# Antibody substitutions at the interface with a Streptococcus nuclear transport factor 2 family protein

The starting design is an antibody Fv whose loops rest on a largely helical surface of the target, a nuclear transport factor 2 family protein from Streptococcus. All structures here are modeled, so every effect on binding is a prediction rather than a measurement.

Target sequence: MDTRTLAESYFTAVNRGGWEDFVAENFDYGMCDSQEIRRGRDVYLQGAGQFYALSQHLEVKKLLVDGREVVALNRYRLQSPQGNQLELDVAEFLKFDESDKLIASNIYFDTHRFQEFMQGK

Starting design: VH: QVQLVQSGAEVKKPGSSVKVSCKASGYTYDNVLFSWVRQAPGQGLEYLGIILLKDLSANYNEKFKGRVTITADKSTSTAYMELSSLRSEDTAVYYCARHPLVSSSDSDDSFVWGQGTMVTVSS VL: DVVMTQSPLSLPVTLGQPASISCRSSQSLDSDFFNTLLYWFQQRPGQSPRRLIYEVSNRFSGVPDRFSGSGSGTDFTLKISRVEAEDVGVYYCMQLLYYNLTFGQGTKLEIK

Modelled complex:
Amino acid sequence: MDTRTLAESYFTAVNRGGWEDFVAENFDYGMCDSQEIRRGRDVYLQGAGQFYALSQHLEVKKLLVDGREVVALNRYRLQSPQGNQLELDVAEFLKFDESDKLIASNIYFDTHRFQEFMQGK
Amino acid sequence: QVQLVQSGAEVKKPGSSVKVSCKASGYTYDNVLFSWVRQAPGQGLEYLGIILLKDLSANYNEKFKGRVTITADKSTSTAYMELSSLRSEDTAVYYCARHPLVSSSDSDDSFVWGQGTMVTVSS
Amino acid sequence: DVVMTQSPLSLPVTLGQPASISCRSSQSLDSDFFNTLLYWFQQRPGQSPRRLIYEVSNRFSGVPDRFSGSGSGTDFTLKISRVEAEDVGVYYCMQLLYYNLTFGQGTKLEIK
Repeated sequence: MDTRTLAESYFTAVNRGGWEDFVAENFDYGMCDSQEIRRGRDVYLQGAGQFYALSQHLEVKKLLVDGREVVALNRYRLQSPQGNQLELDVAEFLKFDESDKLIASNIYFDTHRFQEFMQGK
Repeated sequence: QVQLVQSGAEVKKPGSSVKVSCKASGYTYDNVLFSWVRQAPGQGLEYLGIILLKDLSANYNEKFKGRVTITADKSTSTAYMELSSLRSEDTAVYYCARHPLVSSSDSDDSFVWGQGTMVTVSS
Repeated sequence: DVVMTQSPLSLPVTLGQPASISCRSSQSLDSDFFNTLLYWFQQRPGQSPRRLIYEVSNRFSGVPDRFSGSGSGTDFTLKISRVEAEDVGVYYCMQLLYYNLTFGQGTKLEIK
């Protein structure tokens, strides 16, 4: 599968369900200013799964492809368990392997806005 | 406040199957997980599997994969666990639990146990 | 899978004295933006598990303030400041990942 179609399929699965099947066993997960790269499929499923649980809808605003690497600017419509709402833009740097599995994700977003949203402010 | 009510106790023969239900009452939304856990007499708690109500995707403890099937009905907020090819060592209390993936600041909806369902497997 | 290891497995305590139970995970449970999904449950003899602590250190409604939880990374602790007779039972820690959860072996608390 070409990389653009693969990335679009991944983000469709984020909205519809089934995104977990794209994730490889070996996985590098990073975010924002974090100094640590977290490793492993279960670590990514935990972090991404918690974030996606807040999402009512993901819109891909822009998608750039270079080989097996993708940069997506995604707009998420988020709702907290308390009912607070936020539209949040997330830059997502993804990498796919030769088996069409996701093996890396680095994400960047406004952490202050997200933290206020999670705290109910 | 969410409450979970499970189906009643079952007595089963080896080789048969059992299906236990777990109905959530109170206000609910579909971005929640239902987990199944069992406890054999005198033993600790053992995880069986989990289902996300939003998309009905399930995941299983490898030990039970192939014998356990977890399903749910979104319209009734009810989860089901079916265990097949029963053996005497499957005699246990089976619990469901409901929990969100992301905690709220309100403690009452962060994890809720069902009352348990005794399943006895005997010849 | 994340392995949860409790110690001690048996904890005799004099009434009115403090108690401490350790829970260690085989990998870090830390998260940058979400609370650590580490839970404590109490199971009194013959009863279903009762909720005590969610997300490391938060008491569920109705849990007395003599119960407290702490920890981060791989090391977590449940403390009871003054043990009462009603505290007899088995205590479990549990971690919750998106697609599975695992329990410690349990710690049996008894009044000696």

Numbering runs sequentially along each chain. Light-chain Phe33 and Phe34 cover a mostly hydrophobic target patch that includes Met31, Phe51, Phe109, Phe114 and Met118, while light-chain Tyr98 lies against target Trp19 and Glu20. The heavy-chain loops meet the target around Gly17, Ala53, Leu54 and Pro81.

## The heavy-chain loops and CDR-L3

Trial 1 combines heavy-chain Tyr29→Phe and Asp55→Tyr, giving a better predicted binder. Tyr29 only grazes target Pro81, whereas Phe29 settles against target Gln79, Ser80 and Pro81. Asp55 touches target Gly17 but sits near the like charge of Glu20. Tyr55 removes that charge, contacts target Val14, Arg16, Gly17 and Trp19, and hydrogen-bonds to the Val14 backbone. Either substitution could account for the gain, and both enter the running best.

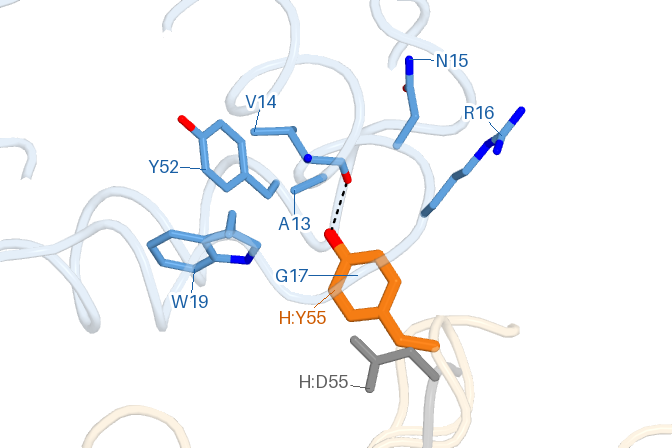
Heavy-chain Asp55→Tyr is shown with the old side chain gray, the new one orange, and target residues including Val14, Arg16, Gly17 and Trp19 blue. In every panel, a dashed line is a polar contact in that particular model; the text counts only contacts that most of the models share.

Trial 2 pairs heavy-chain Lys54→Thr with light-chain Tyr98→Asn and is predicted to bind far worse. Thr54 lacks the lysine's hydrogen bond to the target Ser55 backbone. Asn98 keeps a backbone hydrogen bond to target Gln46 but trades the tyrosine's contacts with target Trp19, Glu20, Leu45 and Gly49 for Asp42 and Val43. Both losses may contribute, and neither substitution is kept.

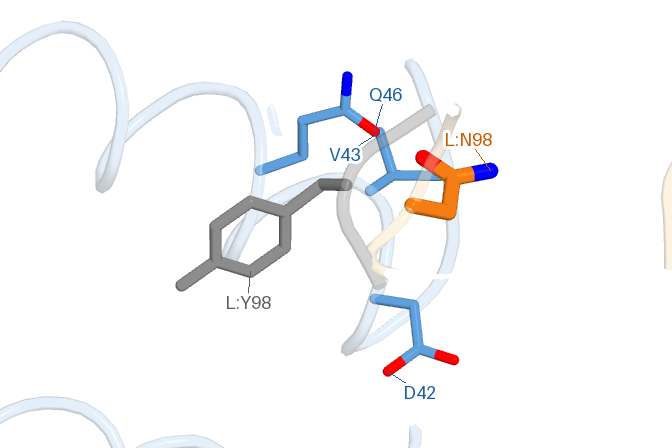
Light-chain Tyr98→Asn appears with target Asp42, Val43 and Gln46, with the old binder overlaid on the new pose.

With heavy-chain Val102→His, trial 3 is a poorer predicted binder. Histidine retains the valine's contacts with target Gln50 and Leu54, reaches Pro81 and hydrogen-bonds to the Gln50 backbone, so local contacts do not explain the decline. The larger ring may disturb neighboring loops, since heavy-chain Phe29 loses target Ser80 and Pro81. Valine stays.

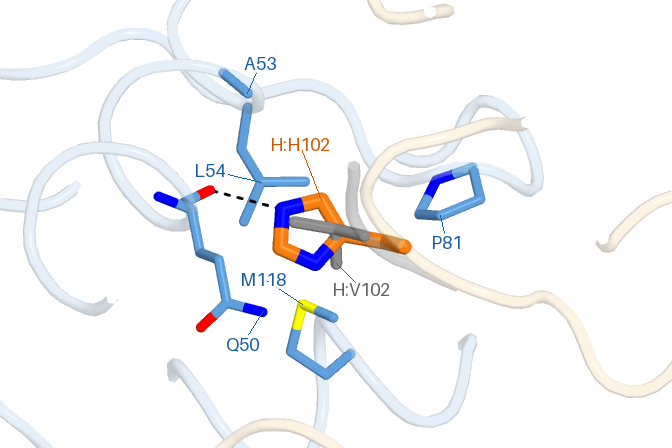
Heavy-chain Val102→His is shown with target Gln50, Leu54 and Pro81.

## CDR-L1 and the hydrophobic patch

Light-chain Asp30→Gln in trial 4 leaves predicted binding essentially unchanged. Neither residue holds a steady target contact, which suggests that the charge matters little here. The running best keeps aspartate.

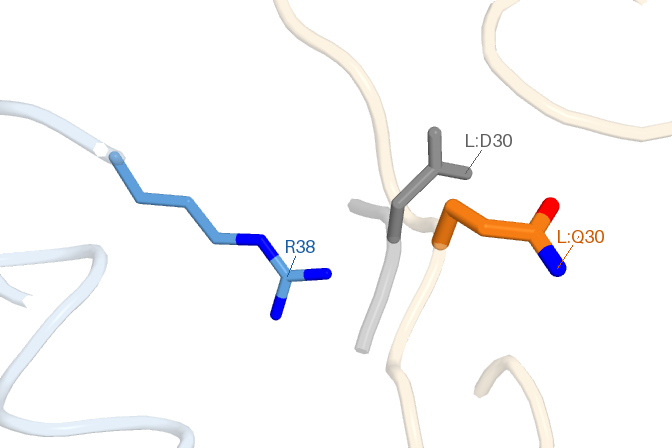
Light-chain Asp30→Gln is drawn with target Arg38.

Trial 5, light-chain Phe34→Val, is expected to be a much weaker binder. The phenyl ring contacts target Gln50, Phe51, Leu54, Phe114 and Met118, while valine only brushes Gln50 and Met118. Hydrophobicity alone appears insufficient without the reach to fill this patch, and Phe34 is retained.

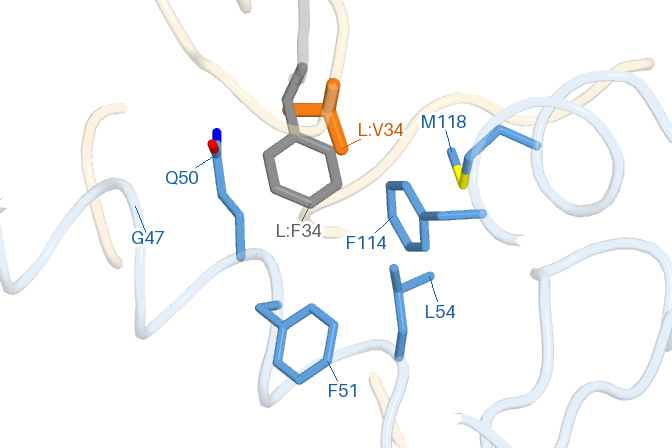
Light-chain Phe34→Val is shown among target Gln50, Phe51, Leu54, Phe114 and Met118.

## CDR-H1 and CDR-H2

After heavy-chain Phe29→Asn in trial 6, the design is predicted to bind worse. The ring's contacts with target Gln79, Ser80 and Pro81 disappear, probably because a short polar amide offers little surface to lay against the proline. The substitution is dropped.

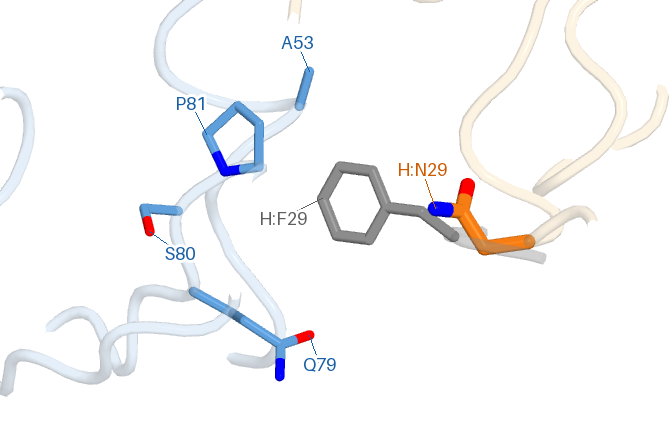
Heavy-chain Phe29→Asn appears with target Gln79, Ser80 and Pro81.

Heavy-chain Lys54→Tyr makes trial 7 a far poorer predicted binder. The hydrogen bond to the target Ser55 backbone is lost, and tyrosine, like threonine earlier, finds no lasting contact. Lysine's long, flexible chain may deliver a hydrogen-bond donor where neither a short side chain nor a rigid ring can. Lys54 remains.

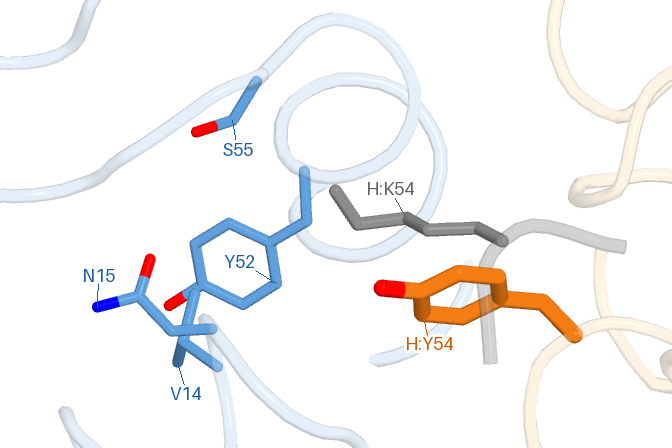
Heavy-chain Lys54→Tyr is shown with target Val14, Asn15, Tyr52 and Ser55.

## CDR-L1 and the heavy-chain loops

Trial 8 introduces light-chain Leu29→Phe and is expected to be a stronger binder. Leucine has no stable target contact, but phenylalanine rests on target Asp42, Val43 and Gln46. The larger ring seems to bridge a gap to this helix, and the design becomes the running best.

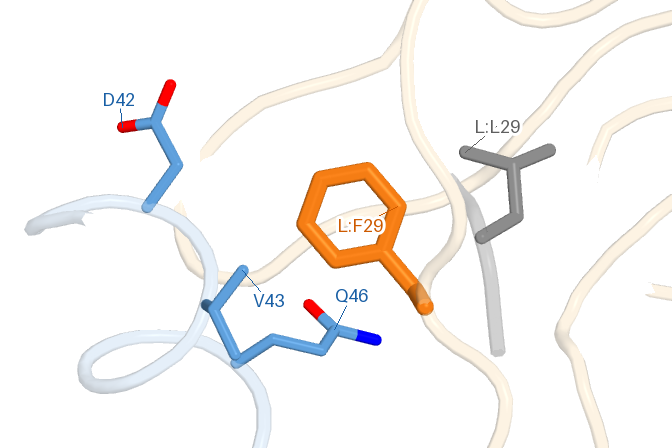
Light-chain Leu29→Phe is drawn with target Asp42, Val43 and Gln46.

Heavy-chain Tyr55→Ser and Val102→Phe together yield a poorer predicted binder in trial 9. Ser55 gives up the tyrosine's hydrogen bond and broad packing, barely reaching target Gly17. Phe102 keeps target Leu54 and Pro81 while exchanging Gln50 for Ala53. The contacts point toward position 55, though the trial cannot separate the substitutions. Both are discarded.

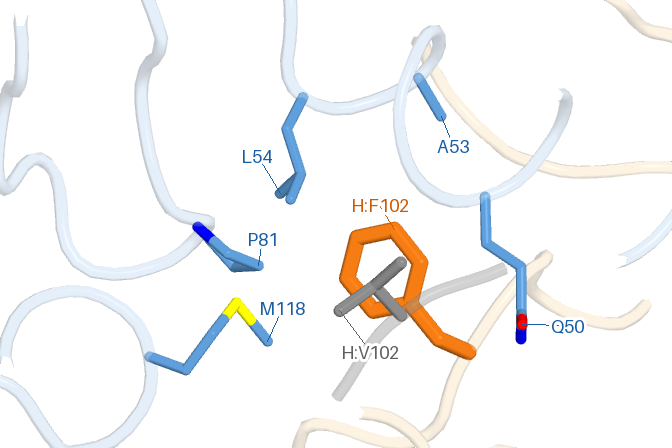
Heavy-chain Val102→Phe appears with target Gln50, Ala53, Leu54 and Pro81.

Trial 10 combines heavy-chain Tyr55→Asn with light-chain Phe29→Leu and is predicted to bind far worse. Asn55 retains only target Gly17, and Leu29 surrenders the helix contacts gained in trial 8. Removing aromatic packing from both chains plausibly compounds the cost, and the running best stands.

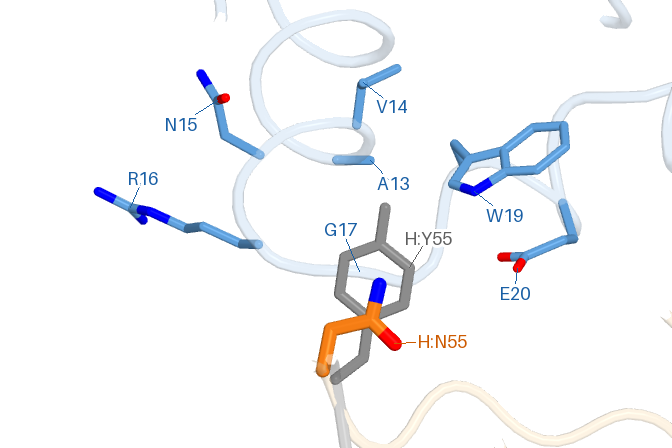
Heavy-chain Tyr55→Asn is shown with target Val14, Arg16, Gly17, Trp19 and Glu20.

Light-chain Ser31→Asn in trial 11 gives a comparable predicted binder. Serine skims target Arg38, and asparagine lies just as loosely by target Met31 and Gly47. Neither seems to contribute much, and serine stays.

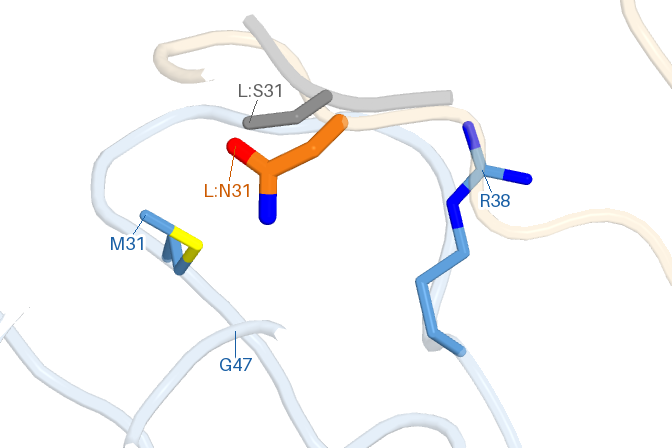
Light-chain Ser31→Asn is drawn with target Met31, Arg38 and Gly47.

Trial 12, with heavy-chain Asn31→Asp and Ser103→Ile, is predicted to bind about as well as the running best. Asp31 loses the hydrogen bond to the target Ala53 backbone and most contact with that residue, while Ile103, like serine, hardly reaches target Pro81. The bond may be dispensable, although compensation cannot be excluded. Neither substitution is adopted.

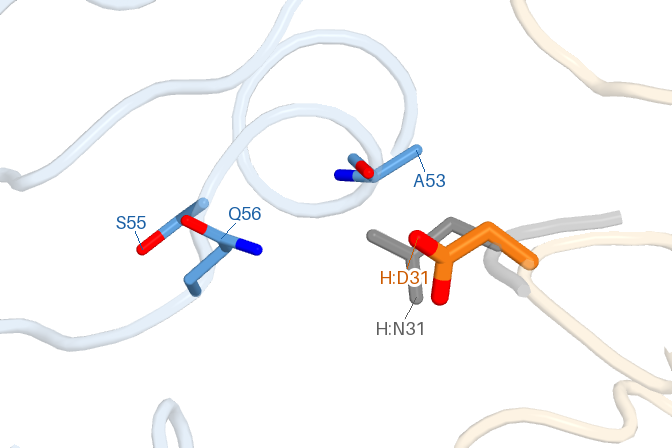
Heavy-chain Asn31→Asp appears with target Ala53, Ser55 and Gln56.

## CDR-L1 and CDR-L3

In trial 13, light-chain Asp30→Glu makes little difference to predicted binding. Asp30 now hydrogen-bonds to target Arg38 through its own backbone, and Glu30 does likewise, which probably explains the indifference to side-chain length. Aspartate is kept.

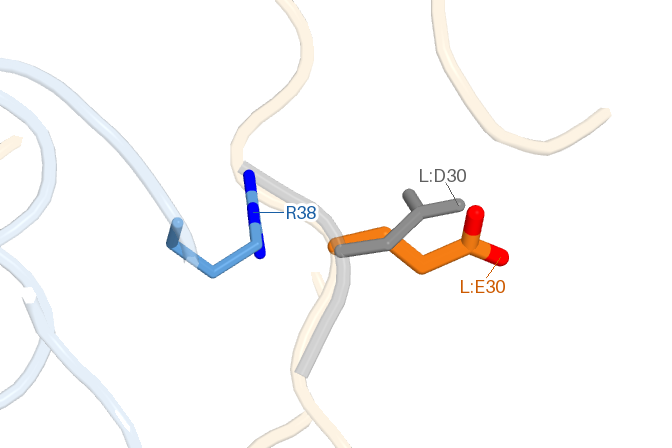
Light-chain Asp30→Glu is shown with target Arg38.

Light-chain Phe34→Ile and Tyr99→Pro produce a far poorer predicted binder in trial 14. Ile34 leaves the hydrophobic patch for target Tyr29 and Gly47, while Pro99 loses the tyrosine's contact with target Glu20 and may distort its loop. The result echoes trial 5, but cannot be assigned to one substitution. Neither is carried forward.

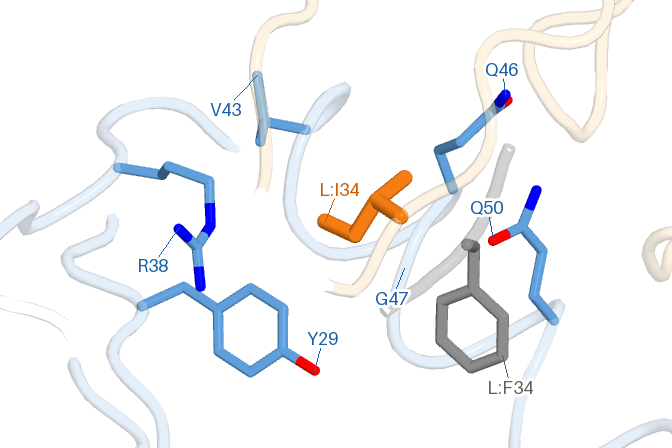
Light-chain Phe34→Ile appears with target Tyr29, Gly47 and Gln50, with the old binder overlaid on the new pose.

## The whole interface

The best design overall comes from trial 8 and carries heavy-chain Tyr29→Phe and Asp55→Tyr with light-chain Leu29→Phe. It is predicted to bind far better than the start, and its interface is modeled with confidence.

Final design: VH: QVQLVQSGAEVKKPGSSVKVSCKASGYTFDNVLFSWVRQAPGQGLEYLGIILLKYLSANYNEKFKGRVTITADKSTSTAYMELSSLRSEDTAVYYCARHPLVSSSDSDDSFVWGQGTMVTVSS VL: DVVMTQSPLSLPVTLGQPASISCRSSQSFDSDFFNTLLYWFQQRPGQSPRRLIYEVSNRFSGVPDRFSGSGSGTDFTLKISRVEAEDVGVYYCMQLLYYNLTFGQGTKLEIK

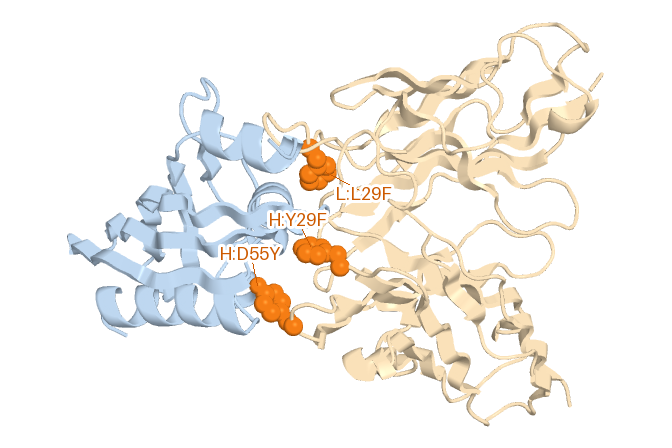
The final complex shows the target in pale blue and the binder in pale orange, with side chains that differ from the start as orange spheres.

The predictions favor aromatic rings spread across the site. Light-chain Phe34 fills the patch around target Phe51 and Phe114, light-chain Phe29 covers the helix at target Val43, and heavy-chain Phe29 meets target Pro81. Heavy-chain Tyr55 and light-chain Tyr98 combine packing with hydrogen bonds near target Trp19, though their support comes only from paired substitutions. Elsewhere, the models prefer a long donor, heavy-chain Lys54, for the target Ser55 backbone, and compact heavy-chain Val102 beside target Leu54.

The predictions argue against shrinking those aromatic residues, placing rings at heavy-chain positions 54 or 102 and, more tentatively, putting negative charge near target Glu20. The polar exchanges tried at light-chain positions 30 and 31 offer no predicted gain.